# Editing a minibinder against a DUF1249 protein

The starting design is a 94-residue helical minibinder, modelled against a DUF1249 domain-containing protein from Gammaproteobacteria. Nothing here is measured in a lab: the structures are predicted, and each outcome is a computed judgment of the interface.

Target: MRYTNLSASIPLPEPKTFAGLMEIYETNYINIRRLCGNINLLDEWVISQVQTGLDLHLRIIERAKYTLTLKLTYQFTDGSEQRIDEYPDLLVRVYFDAKQAEVLQVFSSQQPSRVDYRQRLRKKWYDNRFLYKWLKYCLNEGHNFHKVS

Starting design: MKSLREQLKEFKRKLKNLGGDEFQQTLERAEKLMENGDDDEVLDFYEDVLDYLKEKKGNGGNPEDIILAQLIIFFVIFFFLFFFFDDDDDEEIQ

The two are predicted to dock like this:
């Protein structure tokens, strides 16, 4: 199903390796740029609407000199609540100088030192591969946040 | 921030507390199709729900029906992206 939307011949990086992770970071940056255009011109909360799909919400969480942190989510309300659930709830940091984007891992401060390097690499690989497929899905649905140029 | 697995579990739990019998039957059907159906069956179901959503949005349909359809669509998307992503392939020893 999602295979049809992802059937474009885009090779996936080598799984669960550092080099593969760096390739995913670089590809996620490219796809975020394709989706957002000039990120510096975006408002803090913008919505992309498409005919056949759900509204995609872009929220800028933090702006810094060399980085930007954002979320890309679908937002839902039940009929009885005005507050919004959002999914997938991922913090994505964009590094402009490195031309990379990664899913930030918020390790509980209770346990950051108990996870070995391989487990952290695996977690980062899974989270960022999810972001890769999420971005591809959003792009294939026709989403974009390009402002008037 | 919760892990993607925890987010999916939380989302499923919230869905089980929503809607009436029709929504719950549809959600159960979606779960069964994603666990047991082939890719064509899941795709057909996804497209049926998407067509329903498109029709309701275009015809000024009941907002609650639109929200419920969106929840089913996203459940299918989230589950599929997560499952495909979290396949834990054992990376066959070469």
């Amino acid at each position: 199903m999602r295979y049809t939307n992802l059937s474009a011949s885009i090779p996936l990086p080598e799984p669960k390796t550092f080099a593969g992770l760096m390739e995913i970071y670089e590809t996620n940056y490219i796809n975020i740029r394709r989706l957002c255009g000039n990120i510096n011109l975006l408002d803090e909360w913008v919505i992309s609407q498409v005919q056949t799909g759900l509204d995609l919400h872009l929220r800028i969480i933090e702006r810094a000199k060399y980085t930007l942190t954002l979320k890309l989510t679908y937002q839902f309300t039940d009929g009885s609540e005005q507050r919004i659930d959002e999914y997938p709830d991922l913090l994505v940091r964009v590094y402009f100088d490195a031309k990379q984007a990664e899913v930030l891992q918020v390790f509980s401060s209770q346990q950051p030192s108990r996870v070995d390097y391989r487990q952290r690499l695996r977690k980062k690989w899974y989270d960022n591969r999810f972001l890769y497929k999420w971005l591809k899905y959003c792009l294939n649905e026709g989403h974009n946040f390009h402002k008037v140029s | 921030m919760k892990s993607l697995r925890e987010q999916l579990k939380e989302f499923k739990r919230k869905l089980k507390n929503l809607g009436g019998d029709e929504f719950q039957q549809t959600l159960e059907r979606a779960e069964k199709l994603m666990e047991n159906g082939d890719d064509d069956e899941v795709l057909d179901f996804y497209e049926d729900v998407l067509d329903y959503l498109k029709e309701k949005k275009g015809n000024g349909g009941n907002p609650e029906d639109i929200i419920l359809a969106q929840l089913i669509i996203f459940f299918v998307i989230f589950f599929f992206l997560f499952f495909f992503f979290d396949d834990d392939d054992d990376e066959e020893i070469q």

The binder's helix 4 lays F74, I77, F78 and L81 across an aromatic target surface that includes F76, Y87, F130, W134 and Y137. From helix 1, L4 meets target L90 and F130, Q7 hydrogen-bonds to the backbone of target D89, and K14 forms a salt bridge with target D85.

A script picks the binder edits. Each variant is built on and compared with the baseline, the best design so far.

## 1. I67Y

Problem: What does I67Y, an aromatic replacement in helix 4, do?

Solution: Predicted affinity increases, and this becomes the baseline. Isoleucine touches target T77 and D78; in a shifted pose, tyrosine also reaches F76 and R83. Its larger, polar-tipped ring plausibly suits this mix of aromatic and charged neighbors.

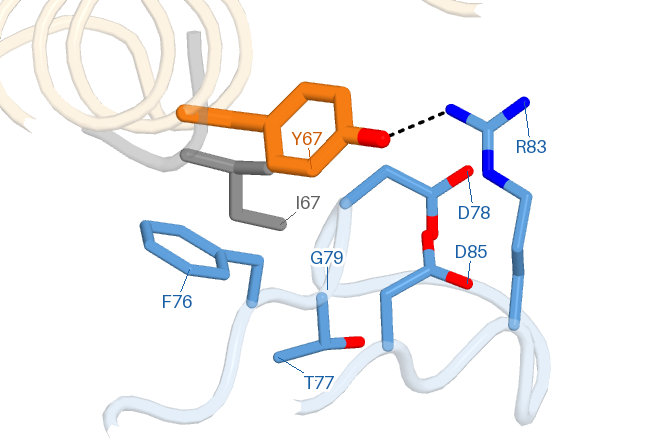
I67Y near target F76, T77, D78 and R83, with the old side chain gray, the new one orange and target residues blue. Only one of the repeated predictions is pictured each time, with dashes for its possible hydrogen bonds; a bond that most other predictions lack is treated as absent in the text.

## 2. Q70L

Problem: How does Q70L, trading an amide for hydrocarbon in helix 4, fare?

Solution: The calculation disfavors it. Glutamine lies against target L54 and F76, while leucine meets G53 and L54 as the binder moves. Bridging L54 and F76 may matter more than hydrophobicity.

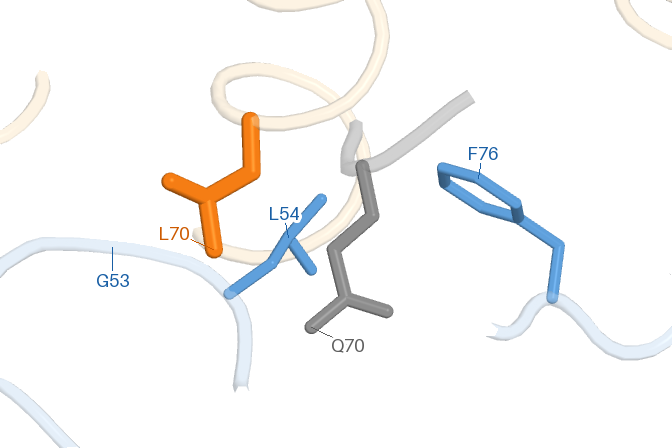
Q70L beside target G53, L54 and F76.

## 3. D44W/Y46F

Problem: What follows from D44W/Y46F in helix 3?

Solution: The pair is predicted to be neutral, so the baseline stays. Position 44 has no stable target contact either way. Phenylalanine lacks the hydroxyl for Y46's hydrogen bond to target Y137, suggesting that bond is dispensable, though Y46F is not tested alone.

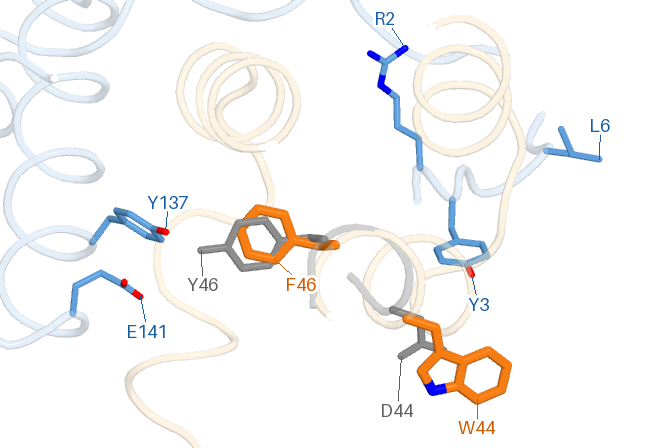
Y46F and D44W with target Y3, L6 and Y137.

## 4. K9E/F84G

Problem: What about K9E/F84G, reversing a helix 1 charge and removing a ring after helix 4?

Solution: The pair is predicted to boost binding, and both edits join the baseline. F84 only grazes target K133, whereas glycine makes a backbone hydrogen bond to it, perhaps through added flexibility. Position 9 has no steady target contact, but neither edit can take sole credit.

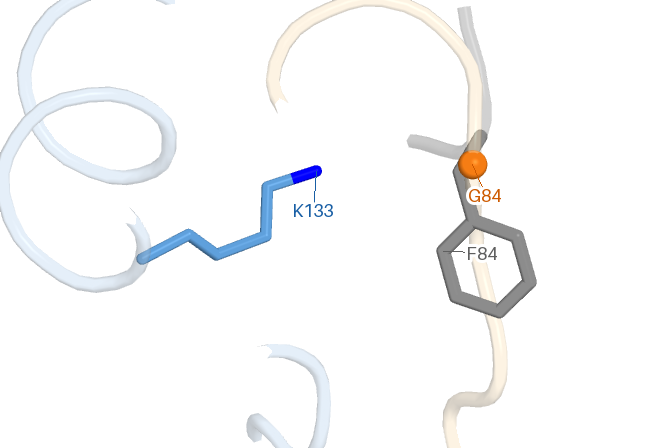
F84G next to target K133.

## 5. L68V

Problem: Does L68V, shortening a helix 4 side chain, matter?

Solution: Predicted affinity decreases. Neither residue steadily touches the target, so direct contacts do not explain it. The pose shifts, possibly because beta-branched valine supports the helix less well.

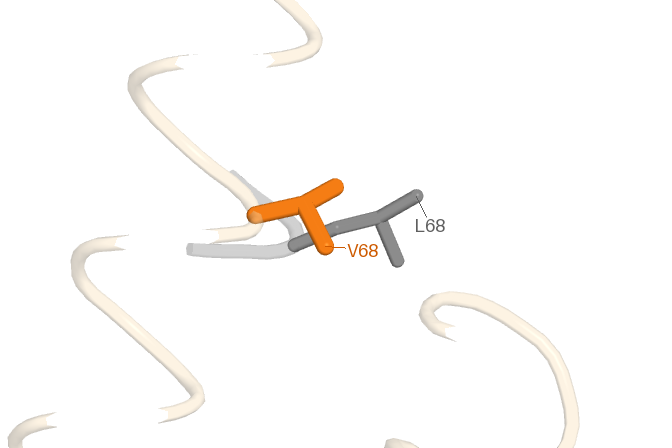
L68V, with no target residue near enough to draw.

## 6. Q70L/F78M

Problem: How does helix 4 respond to Q70L/F78M?

Solution: Predicted affinity falls sharply. In the altered pose, L70 keeps target F76 but loses L54, and methionine gives up the ring's contact with target F130. This variant alone cannot separate the two effects.

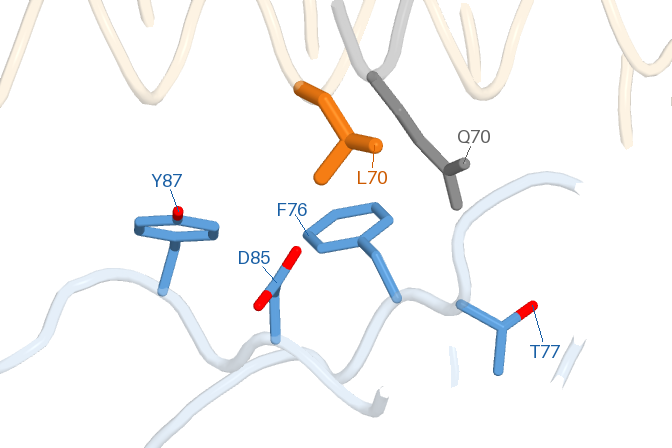
Q70L near target F76 and Y87, with the old binder overlaid on the new pose.

## 7. Q70L

Problem: What does Q70L do alone, now that the baseline includes K9E/F84G?

Solution: It is strongly disfavored by the calculation. No reliable pose emerges, so its contacts are unknown. Still, Q70L could be enough to account for the previous variant's drop.

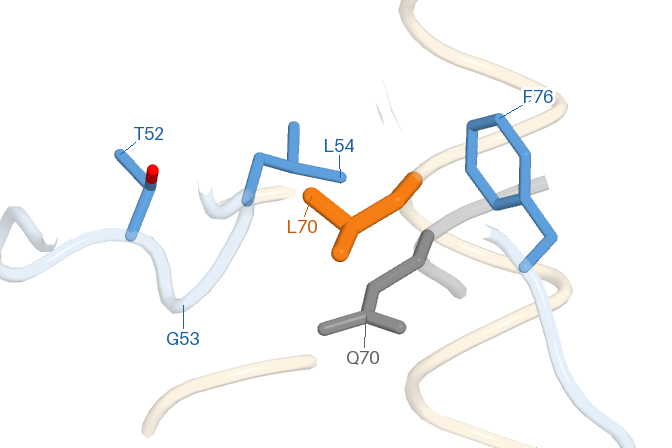
Q70L placed on the earlier design's pose, near target L54 and F76.

## 8. K2F/L81V

Problem: What comes of K2F/L81V, at the N-terminus and in helix 4?

Solution: Together they are predicted to diminish binding. Position 2 loses a glancing contact with target V106. V81 retains target F130, K133 and W134 but loses the backbone hydrogen bond to K133. The shifted pose also puts binder E64 near target D78, where like charges may repel. Either edit could be responsible.

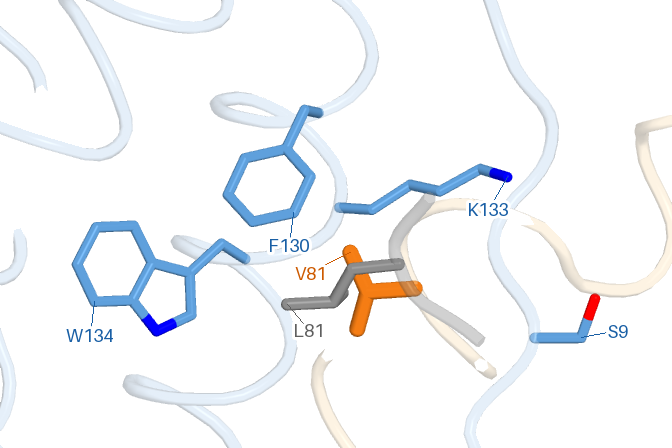
L81V among target F130, K133 and W134.

## 9. L4M/Q7N

Problem: How do the conservative helix 1 edits L4M/Q7N fare?

Solution: They are predicted to be deleterious. Position 4 keeps target F130 but exchanges L90 and D127 for V106 as the binder moves. Asparagine, one carbon shorter than glutamine, loses target Y87 and the hydrogen bond to target D89. Shape and reach may both count, though neither edit is isolated.

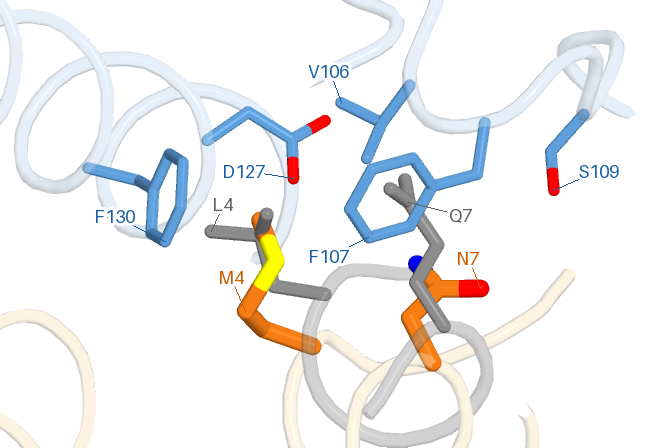
L4M and Q7N near target V106, F107 and F130, with the old binder overlaid on the new pose.

## 10. F74L

Problem: What happens when F74L removes a ring midway along helix 4?

Solution: Predicted affinity goes down. Phenylalanine nestles among target Y74, F76, Y87, P88 and W134. In a shifted pose, leucine gains target L54 but loses P88 and W134, suggesting that a ring fills this aromatic pocket better.

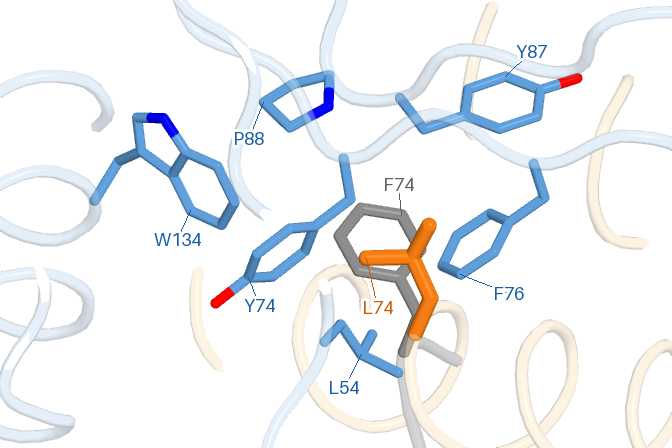
F74L surrounded by target Y74, F76, Y87, P88 and W134.

## 11. F78M

Problem: What does F78M in helix 4 do by itself?

Solution: Predicted affinity is about unchanged. Methionine only brushes target F130, where phenylalanine rests against it, so this ring seems optional. That further implicates Q70L in variant 6.

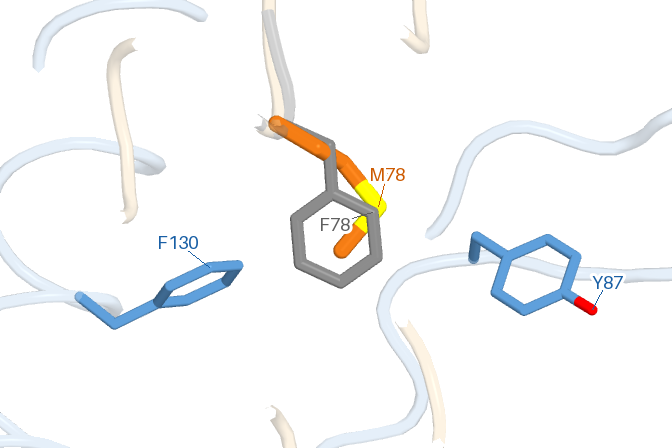
F78M beside target Y87 and F130.

## 12. L53A

Problem: What is the effect of trimming a helix 3 side chain with L53A?

Solution: It is predicted to diminish binding greatly. Leucine merely skims target T52 and alanine has no steady contact, which hardly explains the drop. The pose changes and binder F74 loses target P88, so L53 may support the binder's own packing.

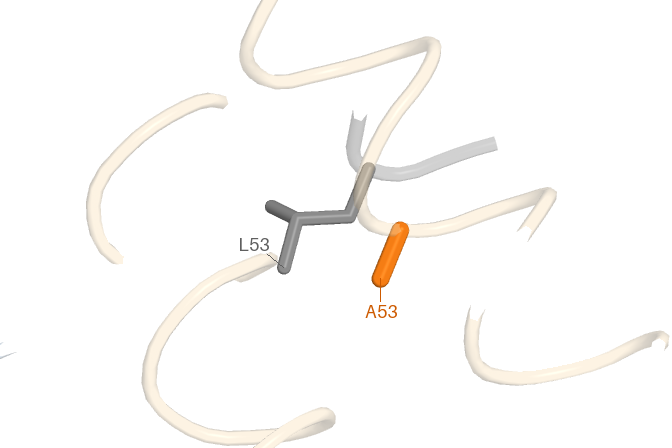
L53A, with the old binder overlaid on the new pose and no target residue close enough to draw.

## 13. D40S

Problem: Does removing a helix 3 charge with D40S change anything?

Solution: The calculation is essentially indifferent. Neither side chain holds a target contact, consistent with a minor role at the interface.

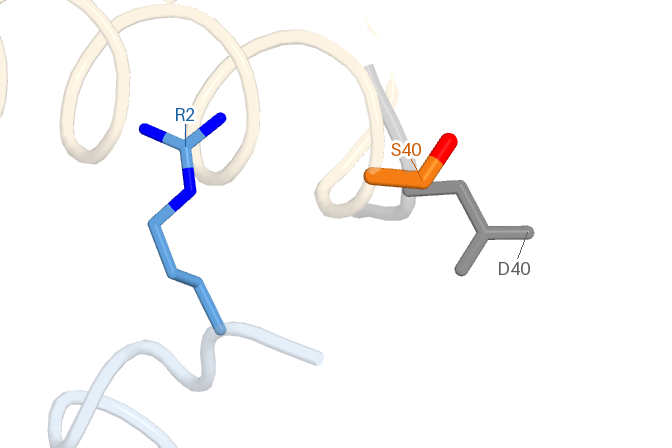
D40S with target R2.

## 14. E6D

Problem: How does E6D, a shorter acid in helix 1, compare?

Solution: It is predicted to be neutral. Glutamate hydrogen-bonds to target S108; after a pose shift, aspartate leans on target F107 instead. That hydrogen bond appears replaceable.

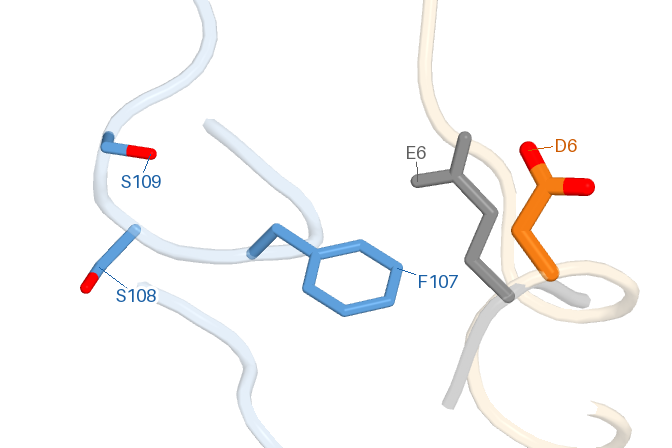
E6D alongside target F107, S108 and S109.

## 15. D89H

Problem: What does D89H do in the binder's acidic tail?

Solution: Predicted affinity holds about level. The pose moves, but neither residue engages the target consistently.

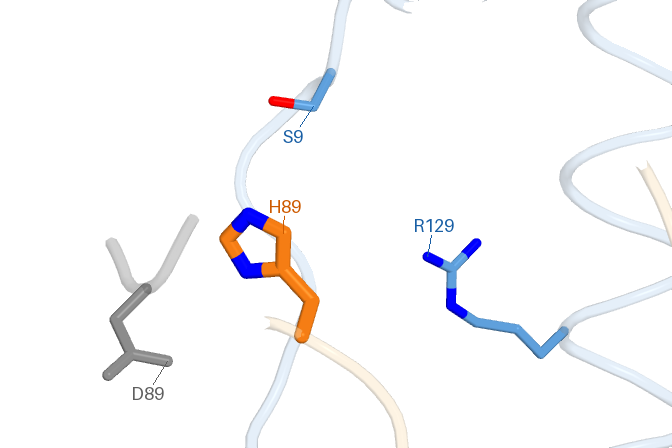
D89H near target S9 and R129, with the old binder overlaid on the new pose.

## 16. L4W/F78Y

Problem: What happens when L4W/F78Y enlarges side chains in helices 1 and 4?

Solution: The pair is predicted to be highly deleterious. Tryptophan adds target Y126 and a hydrogen bond to target D127, and Y78 keeps target F130. However, the binder shifts: its M1 loses target L90 and L91, and its Q7 loses the bond to target D89. Extra bulk may displace helix 1, though either edit could contribute.

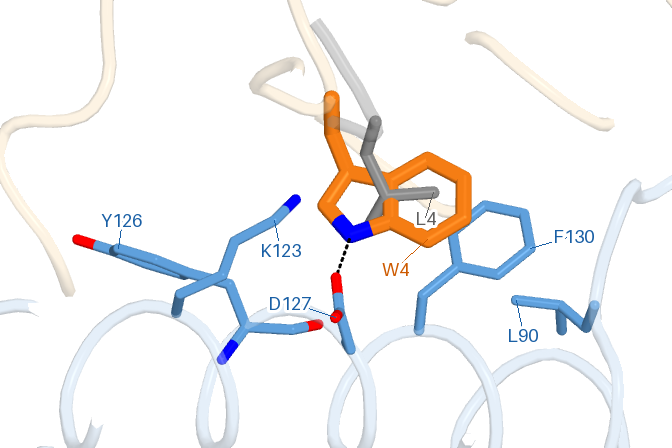
L4W among target L90, Y126, D127 and F130, with the old binder overlaid on the new pose.

## 17. F85A

Problem: How does F85A, removing a ring from the binder's tail, fare?

Solution: Predicted binding barely changes, and the baseline stays. Contact with target R129 dwindles to a light touch, suggesting that the ring contributes little.

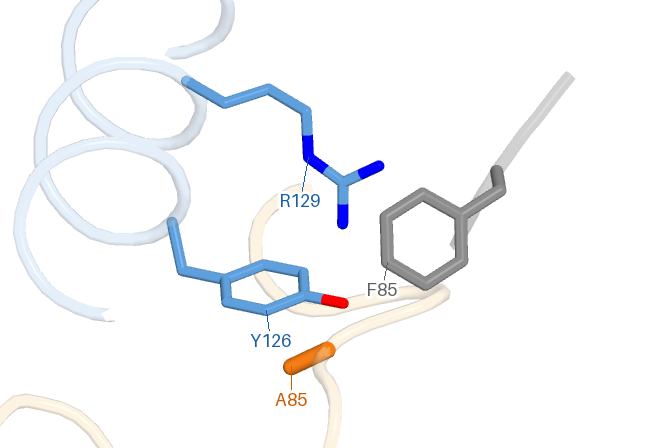
F85A near target Y126 and R129, with the old binder overlaid on the new pose.

## What this target wants

The best design carries K9E/I67Y/F84G. The calculation favors it strongly over the start and models its interface with confidence.

Final design: MKSLREQLEEFKRKLKNLGGDEFQQTLERAEKLMENGDDDEVLDFYEDVLDYLKEKKGNGGNPEDIYLAQLIIFFVIFFFLFFGFDDDDDEEIQ

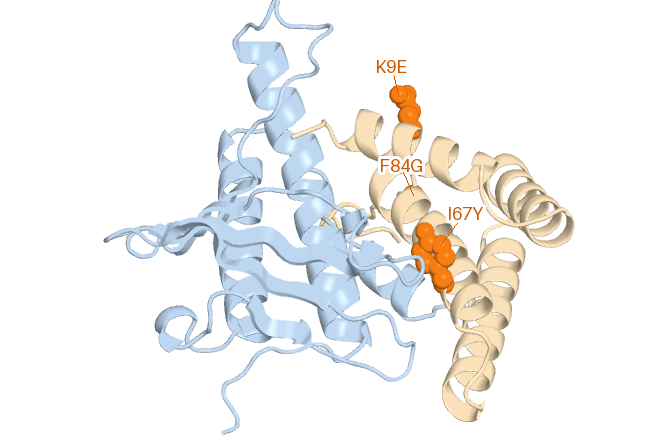
The final complex, with the target pale blue, the binder pale orange and the side chains changed by K9E/I67Y/F84G as orange spheres.

The predictions favor an interface carried by binder helix 4: tyrosine at 67 reaching target F76 through D78, glutamine at 70 spanning target L54 and F76, and phenylalanine at 74 in the aromatic pocket. On evidence from paired edits only, they also favor keeping the binder's leucines at 4 and 81 and glutamine at 7, and combining E9 with G84.

They disfavor leucine at binder positions 70 and 74, the bulky L4W/F78Y pair, and shortening L53 or L68, even though those two hardly meet the target. The tested single edits at binder positions 6, 40, 78, 85 and 89 are tolerated, making these the likeliest places to vary.